The starting design is a nanobody whose three CDR loops and framework sit against a helix of its target, a thioesterase from Actinomycetes. All structures and outcomes here are computed predictions, untested by experiment.

Target: MDAYGHVNNVVYLRYLEEARVDMLFVHAPTQGASRLAEGVVVAKHEIEYLKPLRFRPEPIRVETWVTRVENASFRLAYEVRDPDVVYARAASVMVPYDLVENRPRRLLPEERKVLETFLEAA

Starting binder: AVQLQASGGGFVQPGGSLRLSCAASGFTDSIYIMGWFRQAPGKEREFVSAISSSGSRTYYADSVKGRFTISRDNSKNTVYLQMNSLRAEDTATYYCAAAGYSLTSGELTTYWGQGTQVTVSS

A model of the two together, with the target as the first chain:
Amino acid sequence: MDAYGHVNNVVYLRYLEEARVDMLFVHAPTQGASRLAEGVVVAKHEIEYLKPLRFRPEPIRVETWVTRVENASFRLAYEVRDPDVVYARAASVMVPYDLVENRPRRLLPEERKVLETFLEAA
Amino acid sequence: AVQLQASGGGFVQPGGSLRLSCAASGFTDSIYIMGWFRQAPGKEREFVSAISSSGSRTYYADSVKGRFTISRDNSKNTVYLQMNSLRAEDTATYYCAAAGYSLTSGELTTYWGQGTQVTVSS
Repeated sequence: MDAYGHVNNVVYLRYLEEARVDMLFVHAPTQGASRLAEGVVVAKHEIEYLKPLRFRPEPIRVETWVTRVENASFRLAYEVRDPDVVYARAASVMVPYDLVENRPRRLLPEERKVLETFLEAA
Repeated sequence: AVQLQASGGGFVQPGGSLRLSCAASGFTDSIYIMGWFRQAPGKEREFVSAISSSGSRTYYADSVKGRFTISRDNSKNTVYLQMNSLRAEDTATYYCAAAGYSLTSGELTTYWGQGTQVTVSS
């Protein structure tokens, strides 16, 4: 929180990270893409702050979806929102990583199929 | 660095129960989520269950939903997996995993513990 009771930029980034972890550590592996939980790196991240978000007891919604799947990367989009208000929008380029070889790797066919189930038009 | 110590595996008859524990140590303040994956010989590692650092969100693979319960003791940075109504197909090495920041790099990192063996057999 900042000194004025608003959610500061660091807290927005934490919301996005938690949503990304849920997708890659839980939802994608549940559908058979378990190697995505082993590691991905963020190659690029963009965030646009649209409206201030005040501290409150109610949970905030973070919607996350896939906008593009490439051979060795995929793009995520995010909205931090309430039903009628979007507080922030973001996008990330994700690169799957081989922890044993310590380097980027291509998506497996099953990973591509699972990521495509999260796909929505940009 | 975050270190994960898994325990509680064993040998049990079908229909039996086991409780797995995973204790986290090191710089655990950056962990967003902890959970369990499993791997049977000759098979891919698969997601089992996860719980958020606050304890407010829990996730289960369809194959274990209703039989397994994940829980957390925040005072001890320990996650538990209560496994009931065990079946032969639950036989696997169970790995504890956590996702969080690396405090040195600032990048999202998945940490893995050593496995604990669960064997369900008549």

Numbering is sequential along each chain, with no antibody scheme, and residues are the binder's unless marked as the target's. I33, F37, A50, A97, A99 and T110 surround target F25, while Y32, R57 and Y59 meet the acidic target residues E17, E18 and D22. Each round modifies the reference, the best design so far.

## Round 1

What happens with Y32→R, Y59→G, Y101→M and L108→R? Y32 and Y59 hydrogen-bond to target E17 and D22 respectively, Y101 grazes target E17, and L108 rests on target V21.

Predicted binding is reduced, and the binder cannot be placed reliably. Losing both hydrogen-bonding rings may matter, but the effects are inseparable here.

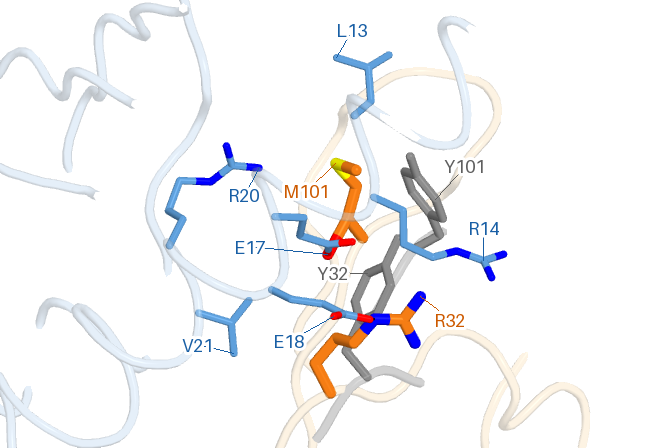
Y32→R and Y101→M near target E17, E18 and V21, with old side chains gray, new ones orange and target residues blue. Here and below, any dashes link polar atoms that lie close in one sampled model; the text counts only contacts that most of the models share.

## Round 2

What does Y59→V do alone? This CDR2 tyrosine lies against target D22, V26 and H27.

The variant is a poorer predicted binder, with an uncertain pose. Valine lacks the hydroxyl that bonds to target D22 and is probably too short to cover this patch.

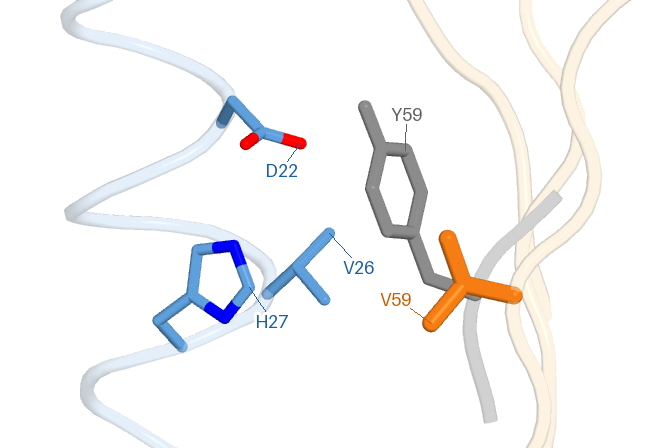
Y59→V beside target D22, V26 and H27.

## Round 3

How does A50→V fare, where CDR2 touches target F25?

Predicted binding is reduced, and no dependable pose emerges. The branched side chain may crowd the space around the target's ring.

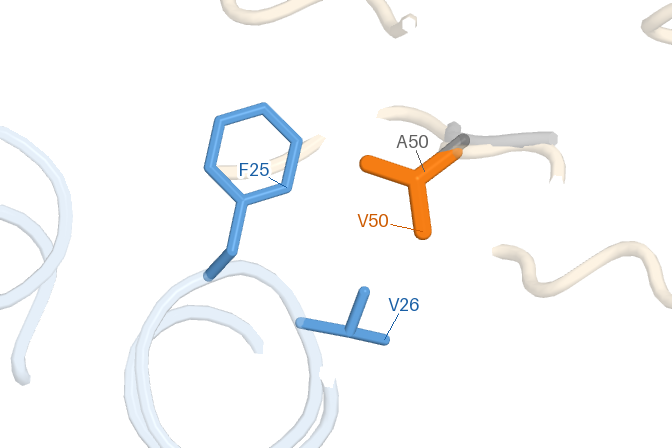
A50→V, overlaid on the reference pose, near target F25 and V26.

## Round 4

What if Y32→R, A50→V, A98→L and L108→V come together? Y32 contacts target E17 and E18, A50 and, faintly, A98 touch target F25, and L108 meets target V21.

This is a poorer predicted binder, without a clear placement. A50→V was unfavorable alone and may contribute.

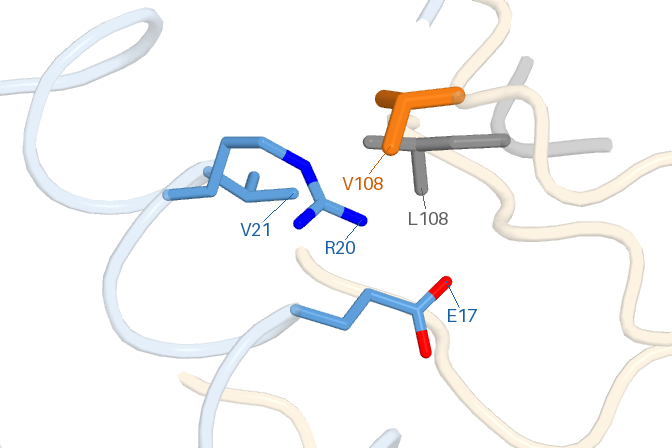
L108→V near target E17, R20 and V21.

## Round 5

What comes of E107→L, at a CDR3 position with no consistent target contact?

Predicted binding is improved, and this variant replaces the start as the reference. L107 settles on target V41 and Y97, strand residues that probably suit a hydrophobic partner better than a charged one. Elsewhere, R57 gains a salt bridge to target E18, while R45 loses its hydrogen bond to target S34 and F47 leaves target P29 and T30.

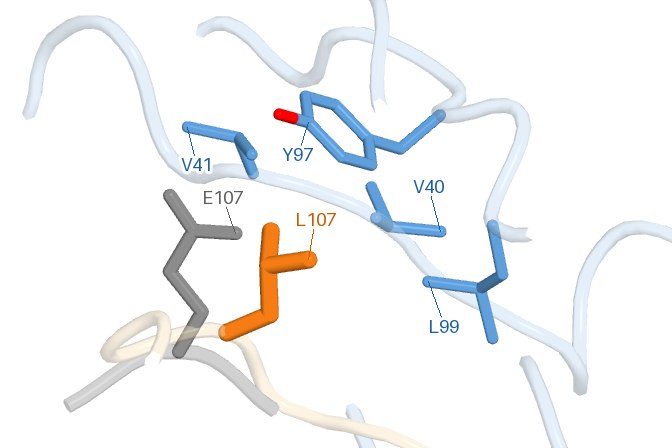
E107→L near target V41 and Y97, with the old binder overlaid on the new pose.

## Round 6

How do A98→L, Y101→V, L107→Y and T110→M combine in CDR3? A98 grazes target F25, Y101 touches target E17, and L107 covers target V41 and Y97. T110 meets target F25 and hydrogen-bonds to the backbone of target A37.

The result is a far poorer predicted binder, its position unresolved. The larger side chains may crowd the interface, though none is tested alone.

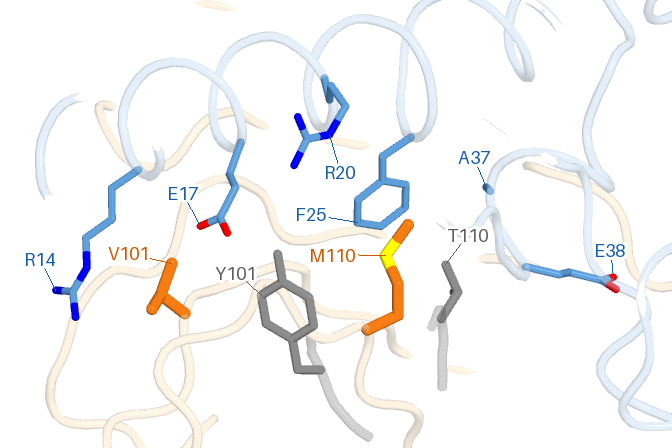
T110→M and Y101→V near target E17, F25 and A37.

## Round 7

What about I33→V, R57→Y, A99→N and Y101→L? I33 touches target V21 and F25, R57 pairs with target E18 and D22, A99 meets target F25, and Y101 meets target E17.

Predicted binding is greatly reduced, leaving no trustworthy pose. Lost salt bridges and a polar group beside target F25 are both plausible causes.

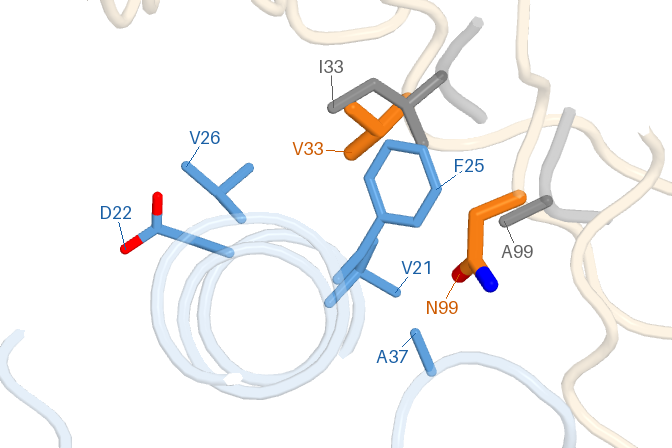
I33→V and A99→N near target V21 and F25.

## Round 8

What does L107→V do, shortening the side chain on target V41 and Y97?

It gives a far better predicted binder, which becomes the reference. V107 keeps both contacts and adds target G39 and L99. L108 shifts from target V21 to target L24 and A37 and forms a backbone hydrogen bond with target G39. The smaller residue may let CDR3 settle closer.

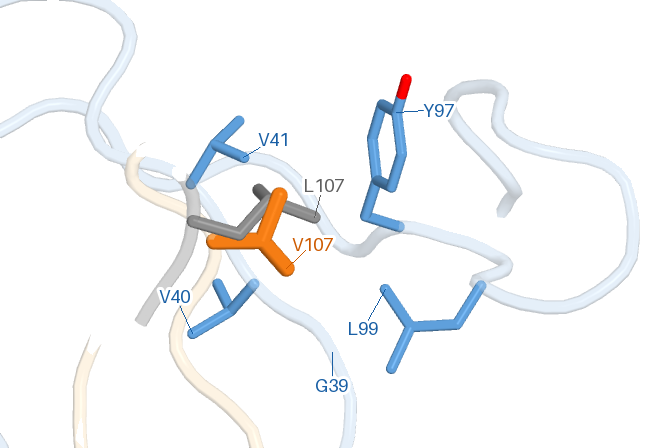
L107→V among target G39, V41, Y97 and L99.

## Round 9

What follows from I33→A, R57→Y, V107→Y and T109→G? I33 touches target F25, R57 pairs with target E18 and D22, V107 occupies the target V41 patch, and T109 skims target A37 to G39 and L99.

Predicted binding is sharply reduced, and the pose is uncertain. Lost charge pairing or excess bulk at 107 could contribute.

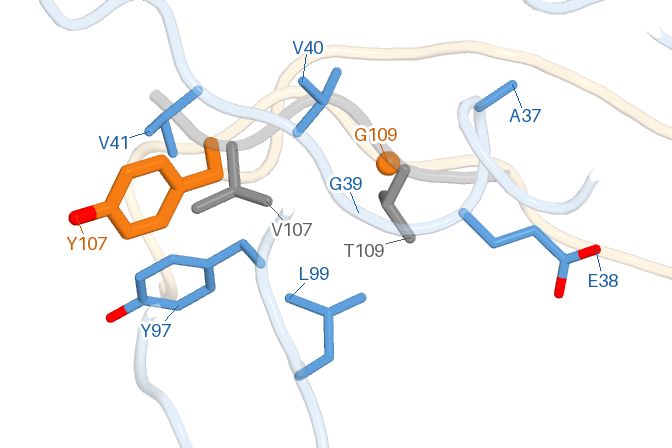
V107→Y and T109→G, overlaid on the reference pose, near target G39, V41 and Y97.

## Round 10

How do S56→D, T58→I, Y101→V and V107→L fare? S56 and T58 in CDR2 make no lasting target contact. Y101 now hydrogen-bonds to target R20 and touches target V21, and V107 covers the target V41 patch.

Predicted binding is improved, and all four substitutions enter the reference. V101 touches target E17, L107 adds target V40, and L108 returns to target V21, while D56 and I58 have no steady partners. No single substitution can be credited. Leucine trailed valine in round 8, so the preference at 107 may depend on its surroundings, or the other changes may compensate.

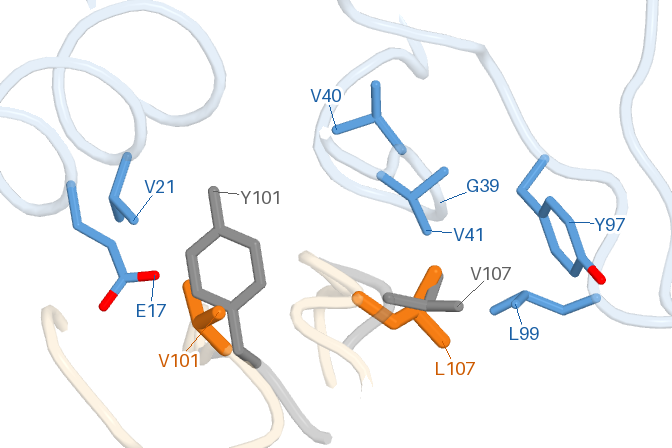
V107→L and Y101→V near target E17, V40, V41 and Y97.

## Round 11

What does R57→Y do by itself? This CDR2 arginine forms salt bridges with target E18 and D22.

The variant is a far poorer predicted binder and cannot be placed with confidence. The acidic patch probably needs the positive charge that tyrosine lacks.

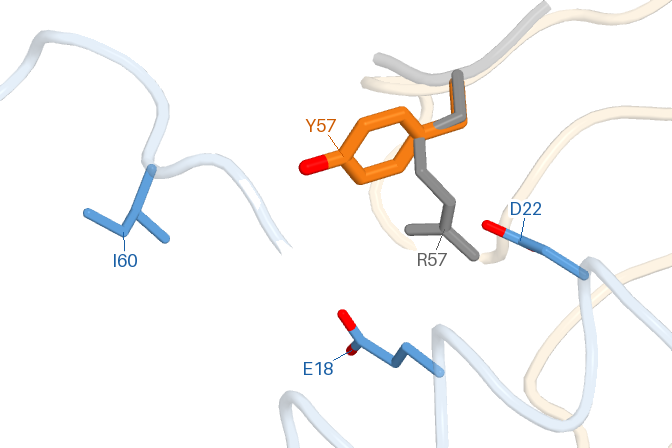
R57→Y beside target E18 and D22.

## Round 12

What happens with L107→D, where leucine contacts target G39, V40, V41, Y97 and L99?

Predicted binding is greatly reduced. D107 hydrogen-bonds to the backbone of target V42 but keeps only target V41 of its former partners. That bond probably cannot repay the cost of putting a charge on a hydrophobic surface.

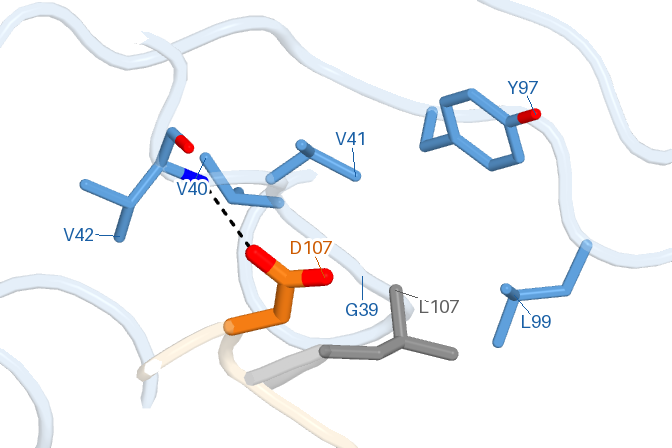
L107→D near target V41, V42 and Y97.

## Round 13

How does T110→R fare? This CDR3 threonine touches target F25 and E38, and both its side chain and backbone hydrogen-bond to target A37.

It yields a poorer predicted binder. R110 bonds to the backbone of target L24, F25, A28 and P29, but R45 and W112 lose contact with target E38. Those losses, and the cost of ordering a flexible side chain, may outweigh the new bonds.

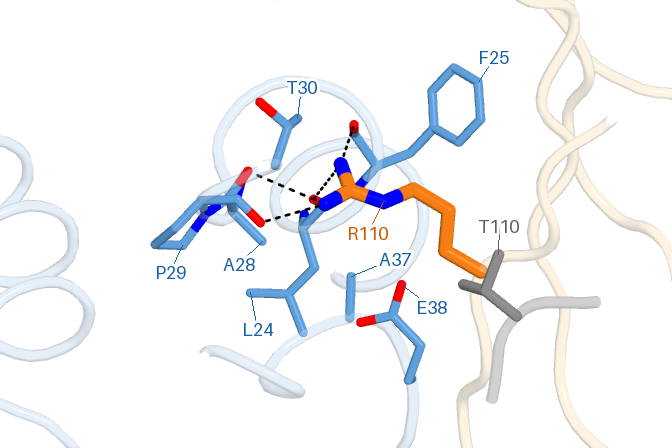
T110→R near target L24, F25, A28, P29 and A37.

## Round 14

What about A97→V, where the base of CDR3 meets target F25?

Predicted binding is reduced. V97 still touches the ring and T109 gains a hydrogen bond to target E38, but T110 loses its side-chain bond to target A37 and W112 leaves target E38. The added bulk may displace the loop.

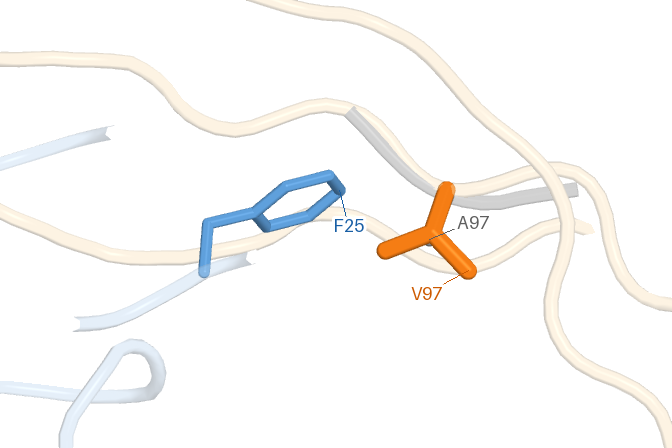
A97→V beside target F25.

## Round 15

What do D29→S, R57→Y, L107→Y and T109→G do together? D29 in CDR1 has no regular partner, R57 pairs with target E18 and D22, L107 covers the target V41 patch, and T109 brushes the adjoining target loops.

This is a far poorer predicted binder, lacking a reliable pose. R57→Y could suffice to explain it, given round 11.

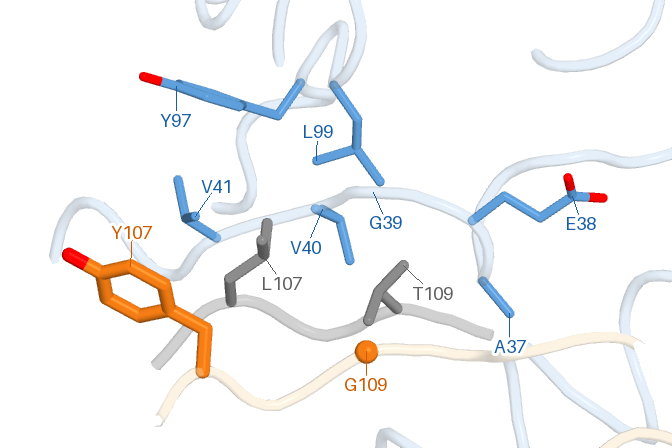
L107→Y and T109→G, overlaid on the reference pose, near target G39, V41 and Y97.

## Round 16

What is the effect of G35→P, where the end of CDR1 lightly touches target F25?

Predicted binding is greatly reduced, with no clear placement. So faint a contact explains little, but proline may distort the binder's own strand.

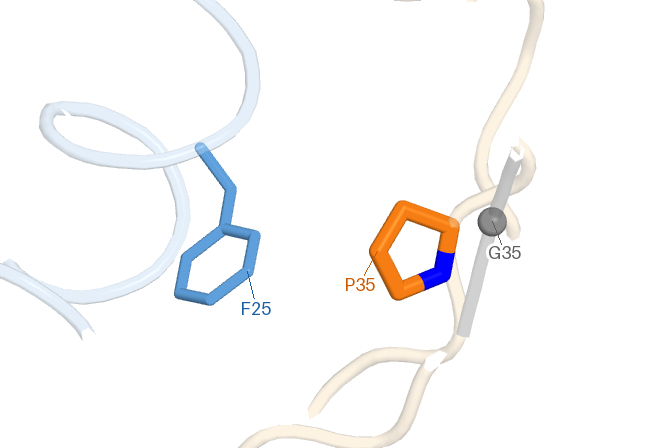
G35→P beside target F25.

## Round 17

What if A99→F puts a ring where a CDR3 alanine meets target F25?

The variant is a poorer predicted binder. F99 reaches target V21, L24, F25 and A37, but Y32 loses target E18 and V101 loses target E17. The ring may push its neighbors off the helix.

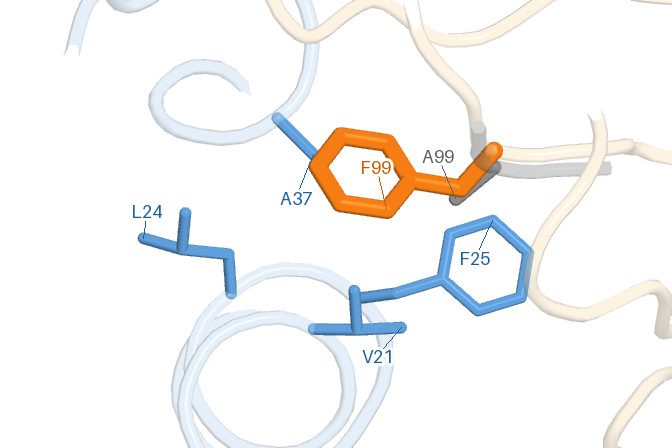
A99→F among target V21, L24, F25 and A37.

## Round 18

How does T110→N fare, with another polar residue replacing the threonine against target F25, A37 and E38?

Predicted binding is reduced. N110 keeps the backbone bond to target A37 but not the side-chain bond, and neither it nor W112 touches target E38. Threonine's hydroxyl seems better placed.

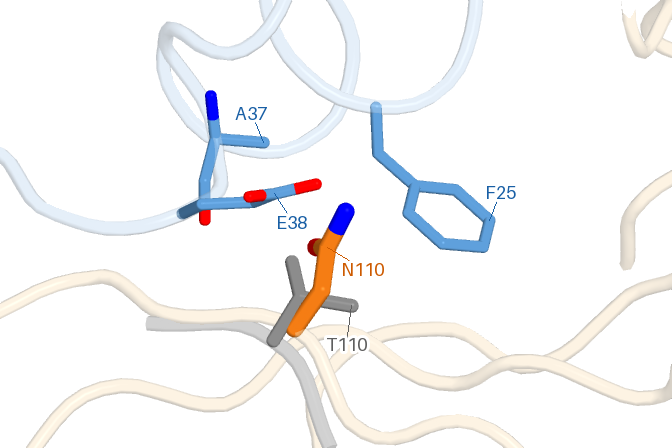
T110→N near target F25, A37 and E38.

## What does this target want from a binder?

The best design comes from round 10. It carries S56→D, T58→I, Y101→V and E107→L and is a far better predicted binder than the start, with a confidently modelled interface.

Final binder: AVQLQASGGGFVQPGGSLRLSCAASGFTDSIYIMGWFRQAPGKEREFVSAISSSGDRIYYADSVKGRFTISRDNSKNTVYLQMNSLRAEDTATYYCAAAGVSLTSGLLTTYWGQGTQVTVSS

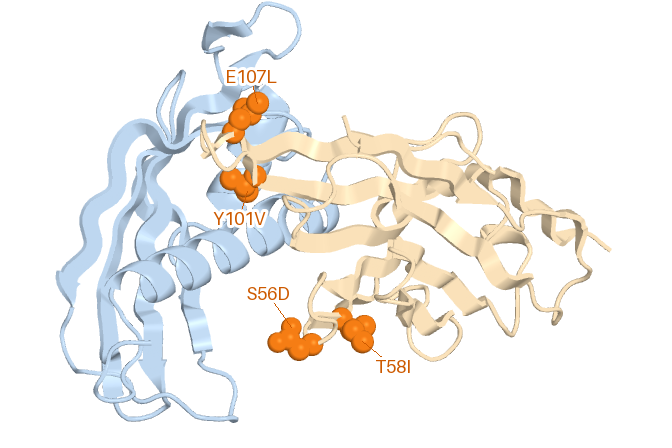
The final complex, with the target pale blue, the binder pale orange and side chains that differ from the start as orange spheres.

The predictions favor an aliphatic residue, leucine or valine, at 107 against target V41 and Y97, with the backbone of L108 bonding to target G39 and V40. Along the acidic helix, they favor arginine at 57 for target E18 and D22, and tyrosine at 59 for target D22. Y32 bonds to target E17, though it is never changed alone. Around target F25, they favor alanine at 50, 97 and 99, glycine at 35, and threonine at 110 to bond with target A37.

They disfavor an acid at 107, loss of the charge at 57, proline at 35 and added bulk around target F25, even when the larger side chain makes new contacts.